A single proline sat in the midst of this binding site, exposed on a helix, with hydrophobic side chains from the binder gathered around it. Acidic residues lay close by, and another helix presented a row of lysines and arginines. The target was a DUF1902 domain-containing protein from Gammaproteobacteria, and its partner was a 64-residue minibinder.

The target sequence: MKKTFNLDHPKIKVPRVVDSVKHEIRKFLKKERKKPLPSDTKYWGFDCRCGQSEEAAAVVELPLLMETIDDLVANNVMTIYVEITAKAVKVEDSPR

The starting binder: QFNKEYSKKEFMEALKEIAKGLSKKNKERLLESGEVFAEAQNGPYISEKILVDFVKLILDKLNQ

Computed backbone of the complex, before any changes:
């Protein structure tokens, strides 16, 4: 996912727009998690970037993504860029 | 030792217990992020190590 969300909707209040954004992200993660693993892959990992624009986006840990969105909203940011890239995490030197 | 596995429901119940020591605002923040994280996990179970690592990461963020 590489998507810019506009929170400034003429008929929908910001908290509901934010809920919709978060729902879309959850739906994307569920879909990617269900994809068959490529050969030599242990699991799907996710690299996330988030910010007020693609250029301003910073790397964020997946567990912190929703909190990062809430921080942007609390700072009156009305356009949020979200980037989520699924990565095949290979079996490399697994501990026994 | 630390091979306990948690269903998504059990994972969220554990987070609710941990959240009892947090403010109402931070409890809500923890639980929201926990639900998203649990939904992104492969398979129906979450290991205890993953639970602990998640909690440490979120609490560090919330301690600003």
């Amino acid at each position: 996912m590489k998507k810019t969300f506009n929170l400034d909707h003429p008929k929908i209040k910001v908290p509901r727009v934010v809920d919709s954004v978060k729902h879309e992200i959850r739906k994307f993660l569920k879909k990617e998690r269900k994809k068959p693993l490529p050969s030599d892959t242990k699991y799907w990992g996710f690299d996330c970037r988030c910010g007020q624009s693609e250029e301003a986006a910073a790397v964020v840990e997946l567990p912190l993504l929703m909190e990062t969105i809430d921080d942007l909203v609390a700072n009156n940011v009305m356009t949020i860029y979200v980037e989520i890239t699924a990565k095949a995490v290979k079996v490399e030197d697994s501990p026994r | 030792q630390f091979n306990k596995e948690y269903s998504k429901k059990e994972f969220m119940e554990a987070l609710k217990e941990i959240a009892k020591g947090l403010s109402k605002k931070n409890k809500e923040r923890l639980l929201e992020s926990g639900e998203v994280f649990a939904e992104a996990q492969n398979g129906p179970y979450i290991s205890e190590k993953i639970l602990v690592d998640f909690v440490k990461l979120i609490l560090d963020k919330l301690n600003q």

That proline was the target's Pro63, covered by the binder's Phe37, Phe54, Leu57 and Ile58. Every structure and change in binding here came from a computational prediction, and none from an experiment. Each variant was built on, and compared with, the best design up to that point, which I'll call the parent sequence.

## Variant 1: Arg29→Ala

Arg29, on the binder's second helix, formed a salt bridge with the target's Glu67. With alanine there, predicted binding was about the same, and the parent sequence stood. Ala29 still touched Glu67, and the binder's Ser33 gained a hydrogen bond to the backbone of target Pro63, so the bridge seemed dispensable or compensated.

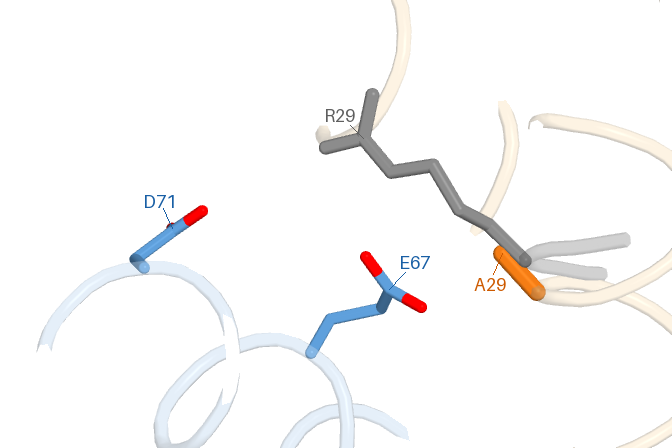
Arg29→Ala, with the old side chain in gray, the new one in orange, and target residues Glu67 and Asp71 in blue. Each close-up shows one of several predicted models, with close polar atoms joined by dashes; a bond that most other predictions lack is treated as absent in the text.

## Variant 2: Glu32→Tyr and Ala40→Gln

The binder's Glu32 paired with target Lys22, while Ala40 grazed the target's Leu29, Arg33, Phe46 and Leu62. Replacing both gave a poorer predicted binder, which was dropped. It could not be placed reliably on the target, leaving a lost salt bridge and crowding at position 40 as possibilities only.

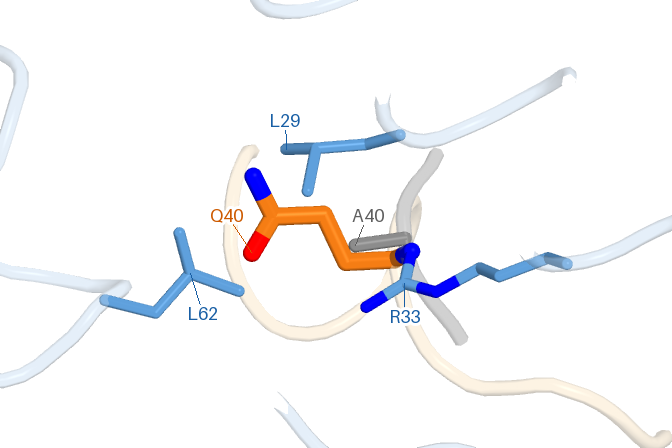
Ala40→Gln beside the target's Leu29, Arg33 and Leu62.

## Variant 3: Gly43→Asn

Gly43 sat in a binder loop, just within reach of target Arg33. Asparagine was expected to make little difference, and glycine stayed. The variant's position on the target was uncertain, so its contacts offered no explanation.

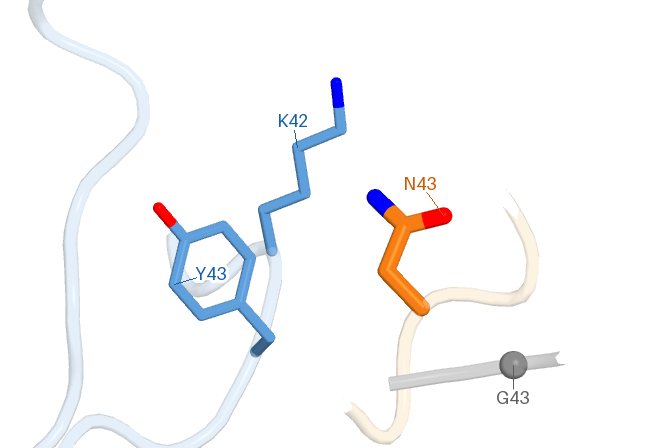
Gly43→Asn near the target's Lys42 and Tyr43.

## Variant 4: Phe54→Asn

Phe54, on the binder's third helix, lay against target Pro63. Exchanging its ring for a small polar group left predicted binding roughly level, and the substitution was not adopted. With no trustworthy model of the complex, this was only weak evidence that the ring could be spared.

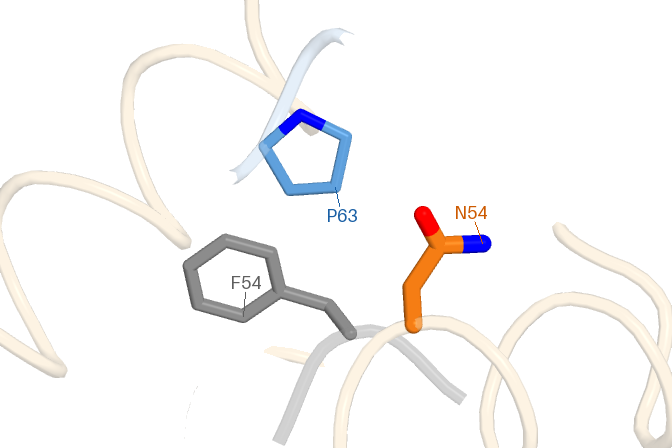
Phe54→Asn and the target's Pro63.

## Variant 5: Arg29→Trp and Glu39→Ser

Both binder residues made salt bridges, Arg29 to target Glu67 and Glu39 to target Arg26. Glu39 also touched the target's Lys30 and made a backbone hydrogen bond to Arg33. Together the substitutions were expected to hurt, and neither was kept. No dependable arrangement emerged; the lost charges or the bulk of tryptophan could have been responsible.

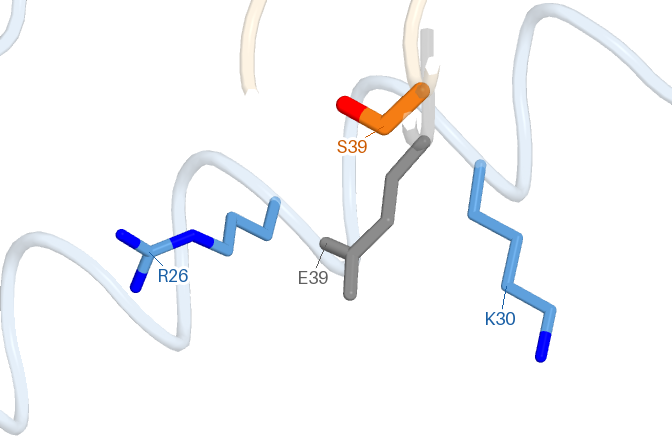
Glu39→Ser with the target's Arg26 and Lys30.

## Variant 6: Asn42→Asp and Ile50→Glu

Asn42, in the binder loop, rested on target Tyr43, whereas Ile50, on the third helix, had no consistent partner. This variant was a better predicted binder and became the parent sequence. Asp42 kept the Tyr43 contact, Glu50 had no steady partner, and binder Ser33 gained a hydrogen bond to the target's Pro63 backbone. Extra negative charge may have suited the target's basic residues, but neither substitution could be credited alone.

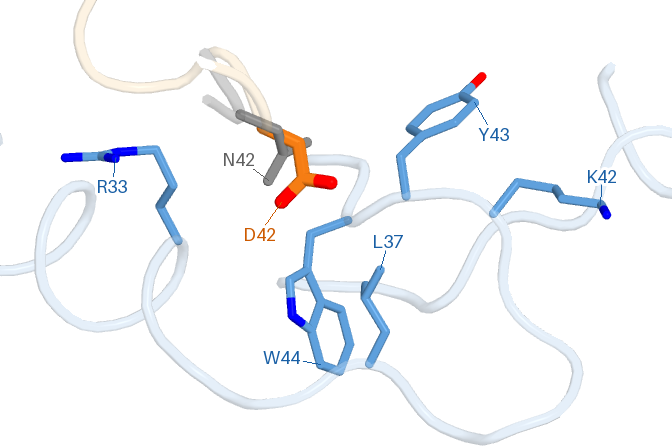
Asn42→Asp among the target's Arg33, Leu37, Lys42, Tyr43 and Trp44.

## Variant 7: Asp42→Ser

The binder's new aspartate, lying against target Tyr43, was then replaced by serine. Predicted binding was stronger, and Ser42 was carried forward. It held on to Tyr43 and added a hydrogen bond to the backbone of target Trp44. That bond was the likely reason: a small hydroxyl can approach a backbone closely, and can donate as well as accept.

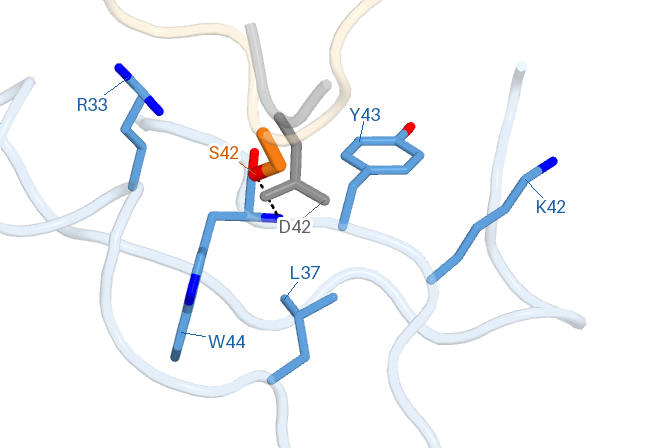
Asp42→Ser with nearby target residues, including Tyr43 and Trp44.

## Variant 8: Ser33→Ala

By this point Ser33, on the binder's second helix, only brushed the target's Pro63, Met66 and Glu67. Alanine was expected to help, and it joined the parent sequence. It made just light contact with Pro63, but binder Val36 now reached target Leu62. Alanine favors helices and has no hydroxyl to bury, which perhaps let this helix settle against the hydrophobic patch.

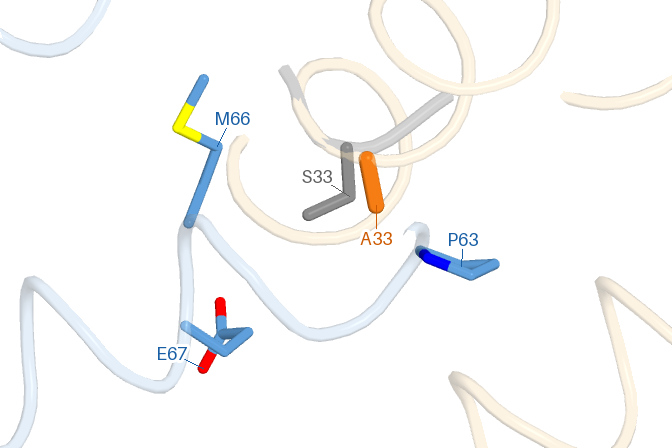
Ser33→Ala facing the target's Pro63, Met66 and Glu67.

## Variant 9: Glu50→Asp and Leu62→His

In the parent sequence, Glu50 had now found a salt bridge with target Arg96, and the binder's own Leu62 lightly touched target Glu67. Predicted binding weakened with these substitutions, so both were discarded. His62 hydrogen-bonded to Glu67, but Asp50 lost Arg96, and target Asp71 switched its salt bridge from binder Lys61 to Arg29. The shorter acid's reach was one plausible cause.

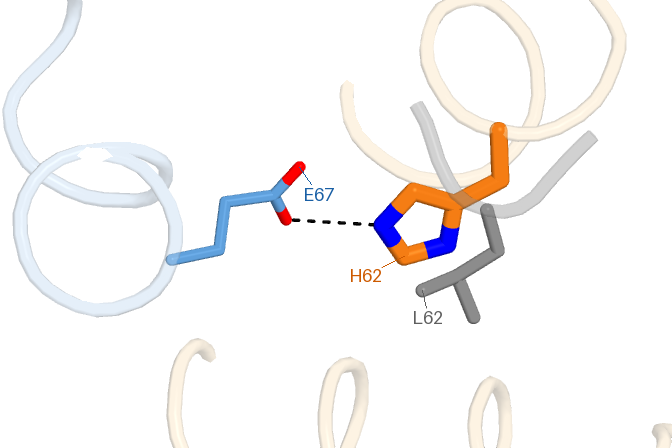
The binder's Leu62→His next to target Glu67.

## Variant 10: Glu50→Asn and Leu57→Met

Glu50, the partner of target Arg96, changed this time alongside Leu57, which lay across the target's Glu61, Pro63 and Leu64. The result was a far poorer predicted binder, and it went no further. Met57 touched the same residues as leucine, while Asn50 had no stable contact. The missing salt bridge was again a suspect, although flexible methionine might also have fitted less well.

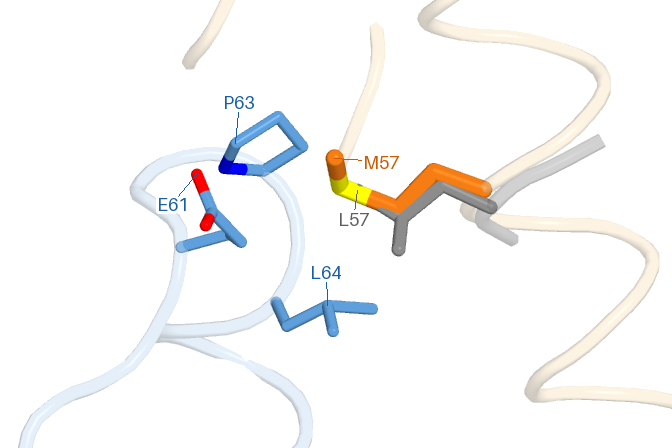
Leu57→Met over the target's Glu61, Pro63 and Leu64.

## Variant 11: Glu39→Tyr

Binder Glu39 held target Arg26 by charge and Arg33 through a backbone hydrogen bond. Tyrosine was expected to hurt, and the parent sequence remained. Tyr39 kept the backbone bond and leaned on Arg26, but the salt bridge vanished, as did binder Val36's contact with that arginine. A ring apparently could not stand in for an acid here.

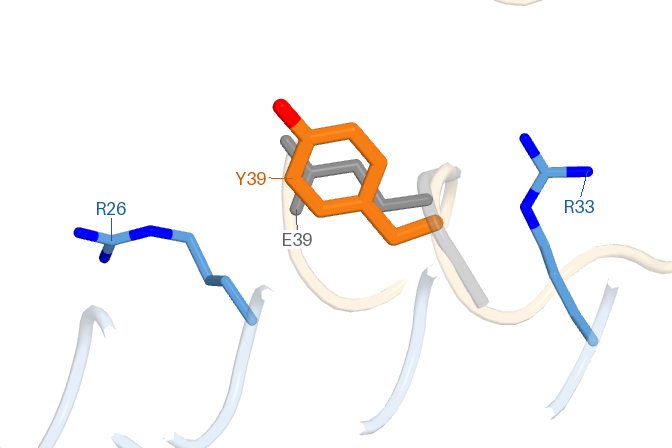
Glu39→Tyr beside the target's Arg26 and Arg33.

## Variant 12: Ala40→Arg and Ser47→Tyr

Ala40 nestled against target Phe46, while Ser47, on a binder strand, made no lasting contact. Predicted binding was much weaker, and the pair was rejected. The complex was too uncertain to read. Still, both variants that enlarged position 40 had lost ground, suggesting limited room, although each carried a second substitution.

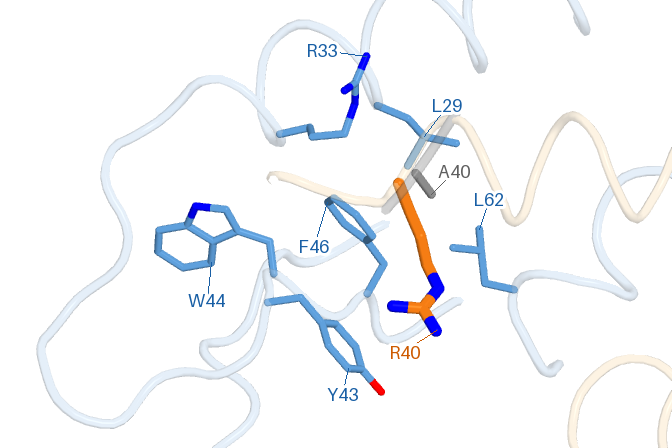
Ala40→Arg amid target residues including Leu29, Arg33, Phe46 and Leu62.

## Variant 13: Glu39→Asp and Lys61→Arg

Glu39 bridged to target Arg26, while Lys61, on the binder's third helix, touched target Leu64 and Glu67 and paired with Asp71. Stronger predicted binding made this variant the parent sequence. Asp39 retained its salt bridge and backbone bond while fitting against target Arg26 and Lys30. Arg61 bridged both Glu67 and Asp71, as its broad guanidinium group allows. Either substitution, or both, could have brought the gain.

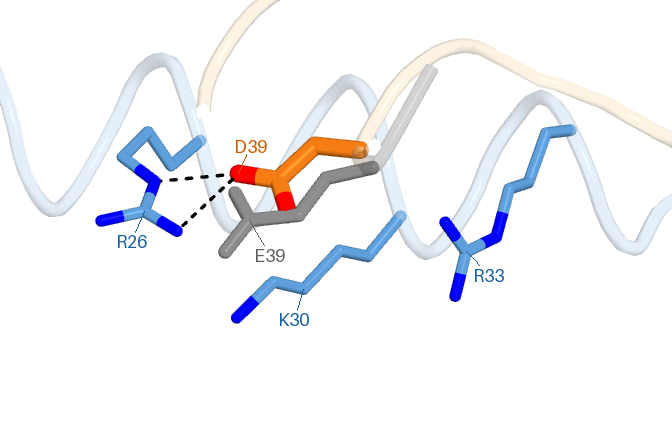
Glu39→Asp with the target's Arg26, Lys30 and Arg33.

## Variant 14: Val36→Leu

Val36, on the binder's second helix, contacted the target's Arg26, Leu62 and Met66. Leucine made an about equally good predicted binder, so valine was retained. Leu36 traded Arg26 for target Leu29, which binder Ala40 now touched too, and these gains and losses may have cancelled.

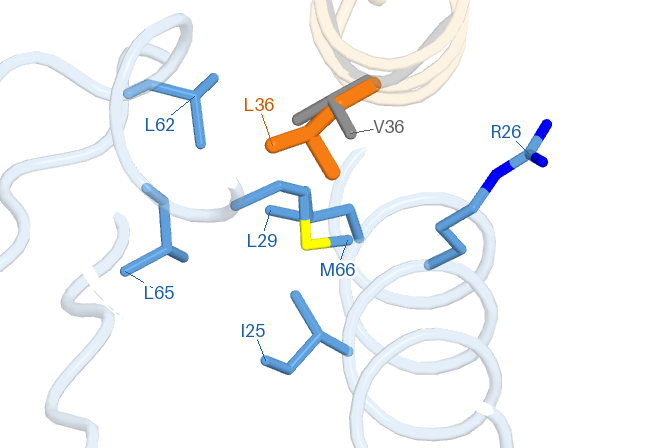
Val36→Leu among target residues including Arg26, Leu29, Leu62 and Met66.

## Variant 15: Val36→Ile and Leu57→Val

The same valine changed together with Leu57, the binder's contact with target Glu61, Pro63 and Leu64. This combination was expected to hurt badly and was set aside. Without a reliable bound structure, the cause stayed open. Valine might have been too short at position 57, or isoleucine awkward at 36.

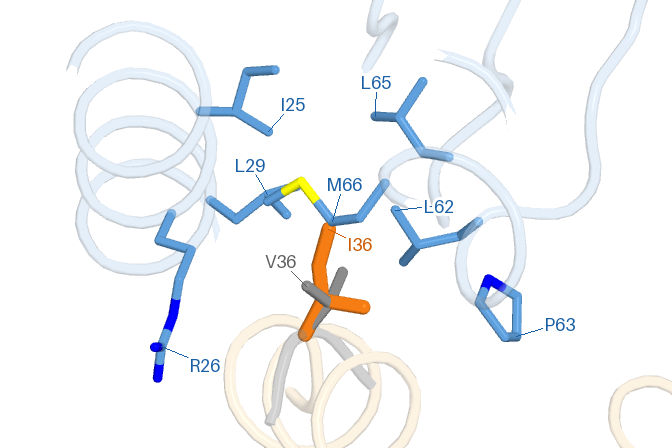
Val36→Ile with surrounding target residues, including Arg26, Leu62, Pro63 and Met66.

## Variant 16: Ser7→Thr and Glu35→Tyr

Ser7, on the binder's first strand, had no regular target contact; Glu35 lay along target Arg26 and formed a salt bridge with it. The variant was a better predicted binder, and both substitutions were kept. Tyr35 rested on Arg26 without the bridge, Thr7 found no partner, and target Arg96 lost a hydrogen bond from binder Gln41 and packing from Glu50. An aromatic ring can pair well with arginine, and Asp39 already supplied a countercharge, but a contribution from threonine could not be excluded.

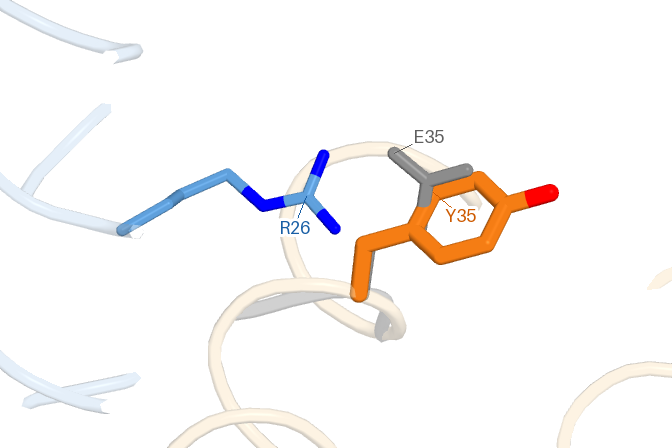
Glu35→Tyr against the target's Arg26.

## Variant 17: Ser42→Tyr and Ile58→Phe

Binder Ser42 touched target Tyr43 and bonded to the Trp44 backbone, while Ile58 sat on target Pro63. With aromatic rings at both positions, predicted binding fell sharply, and the parent sequence stood. Tyr42 reached the target's Arg33, Leu37 and Tyr43 but lost the Trp44 bond. Phe58 met target Glu67 instead of Pro63, and binder Arg61 lost its bridge to that glutamate. The larger side chains seemed to displace more useful contacts than they made.

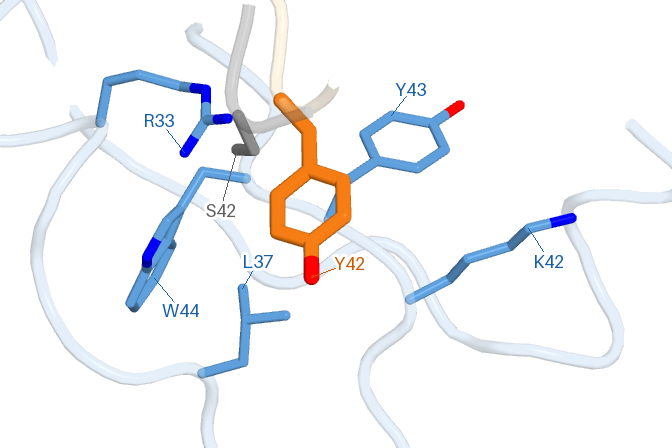
Ser42→Tyr among the target's Arg33, Leu37, Lys42, Tyr43 and Trp44.

## Variant 18: Lys8→Arg

Lys8, on the binder's first helix, sat near the like-charged target Arg33. Arginine was expected neither to help nor to hurt appreciably, and lysine stayed. Arg8 added packing against Arg33, but the repulsion presumably persisted, and binder Val36 lost touch with target Arg26.

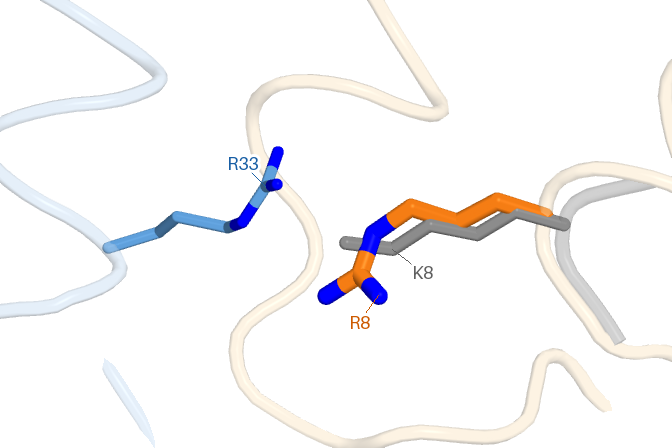
Lys8→Arg near the target's Arg33.

## What the target favored

The best design overall was variant 16, a far better predicted binder than the start, with a confidently modelled interface. It carried Ser7→Thr, Ser33→Ala, Glu35→Tyr, Glu39→Asp, Asn42→Ser (by way of aspartate), Ile50→Glu and Lys61→Arg.

The final sequence: QFNKEYTKKEFMEALKEIAKGLSKKNKERLLEAGYVFADAQSGPYISEKELVDFVKLILDRLNQ

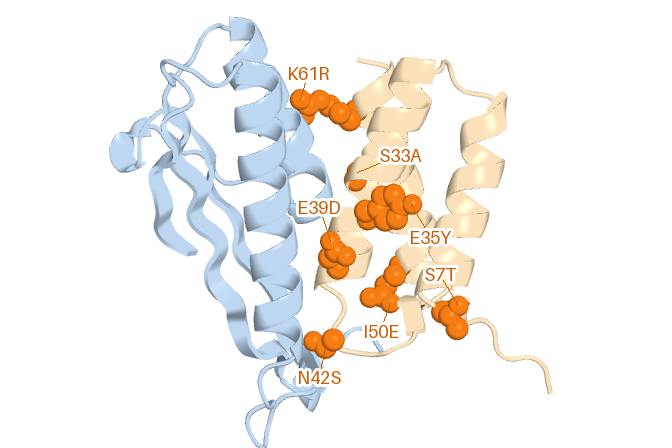
The final complex, with the target in pale blue, the binder in pale orange, and side chains that differ from the start as orange spheres.

The predictions favored a hydrophobic center, with binder Leu57 and Ile58 on target Pro63, and valine or leucine at position 36 against target Leu62 and Met66. Binder Phe54 also covered the proline, though its importance was unclear. Small side chains were preferred at several binder positions: alanine at 33, alanine at 40 against target Phe46, and serine at 42 for the target's Trp44 backbone. The gains at 33 and 42 were the clearest, since each came from a lone substitution.

Around that center, the predictions favored complementary charges: an acid at binder position 39 for target Arg26, with Tyr35 alongside, and arginine at 61 for target Glu67 and Asp71. More tentatively, they favored glutamates at 32 and 50 for target Lys22 and Arg96, although the Arg96 contact came and went.

The plainest thing to avoid was giving up the acid at 39. Predicted binding also suffered in variants that put bulk at 40, 42 or 58, or replaced Glu50 or Leu57, though those warnings all came from paired substitutions.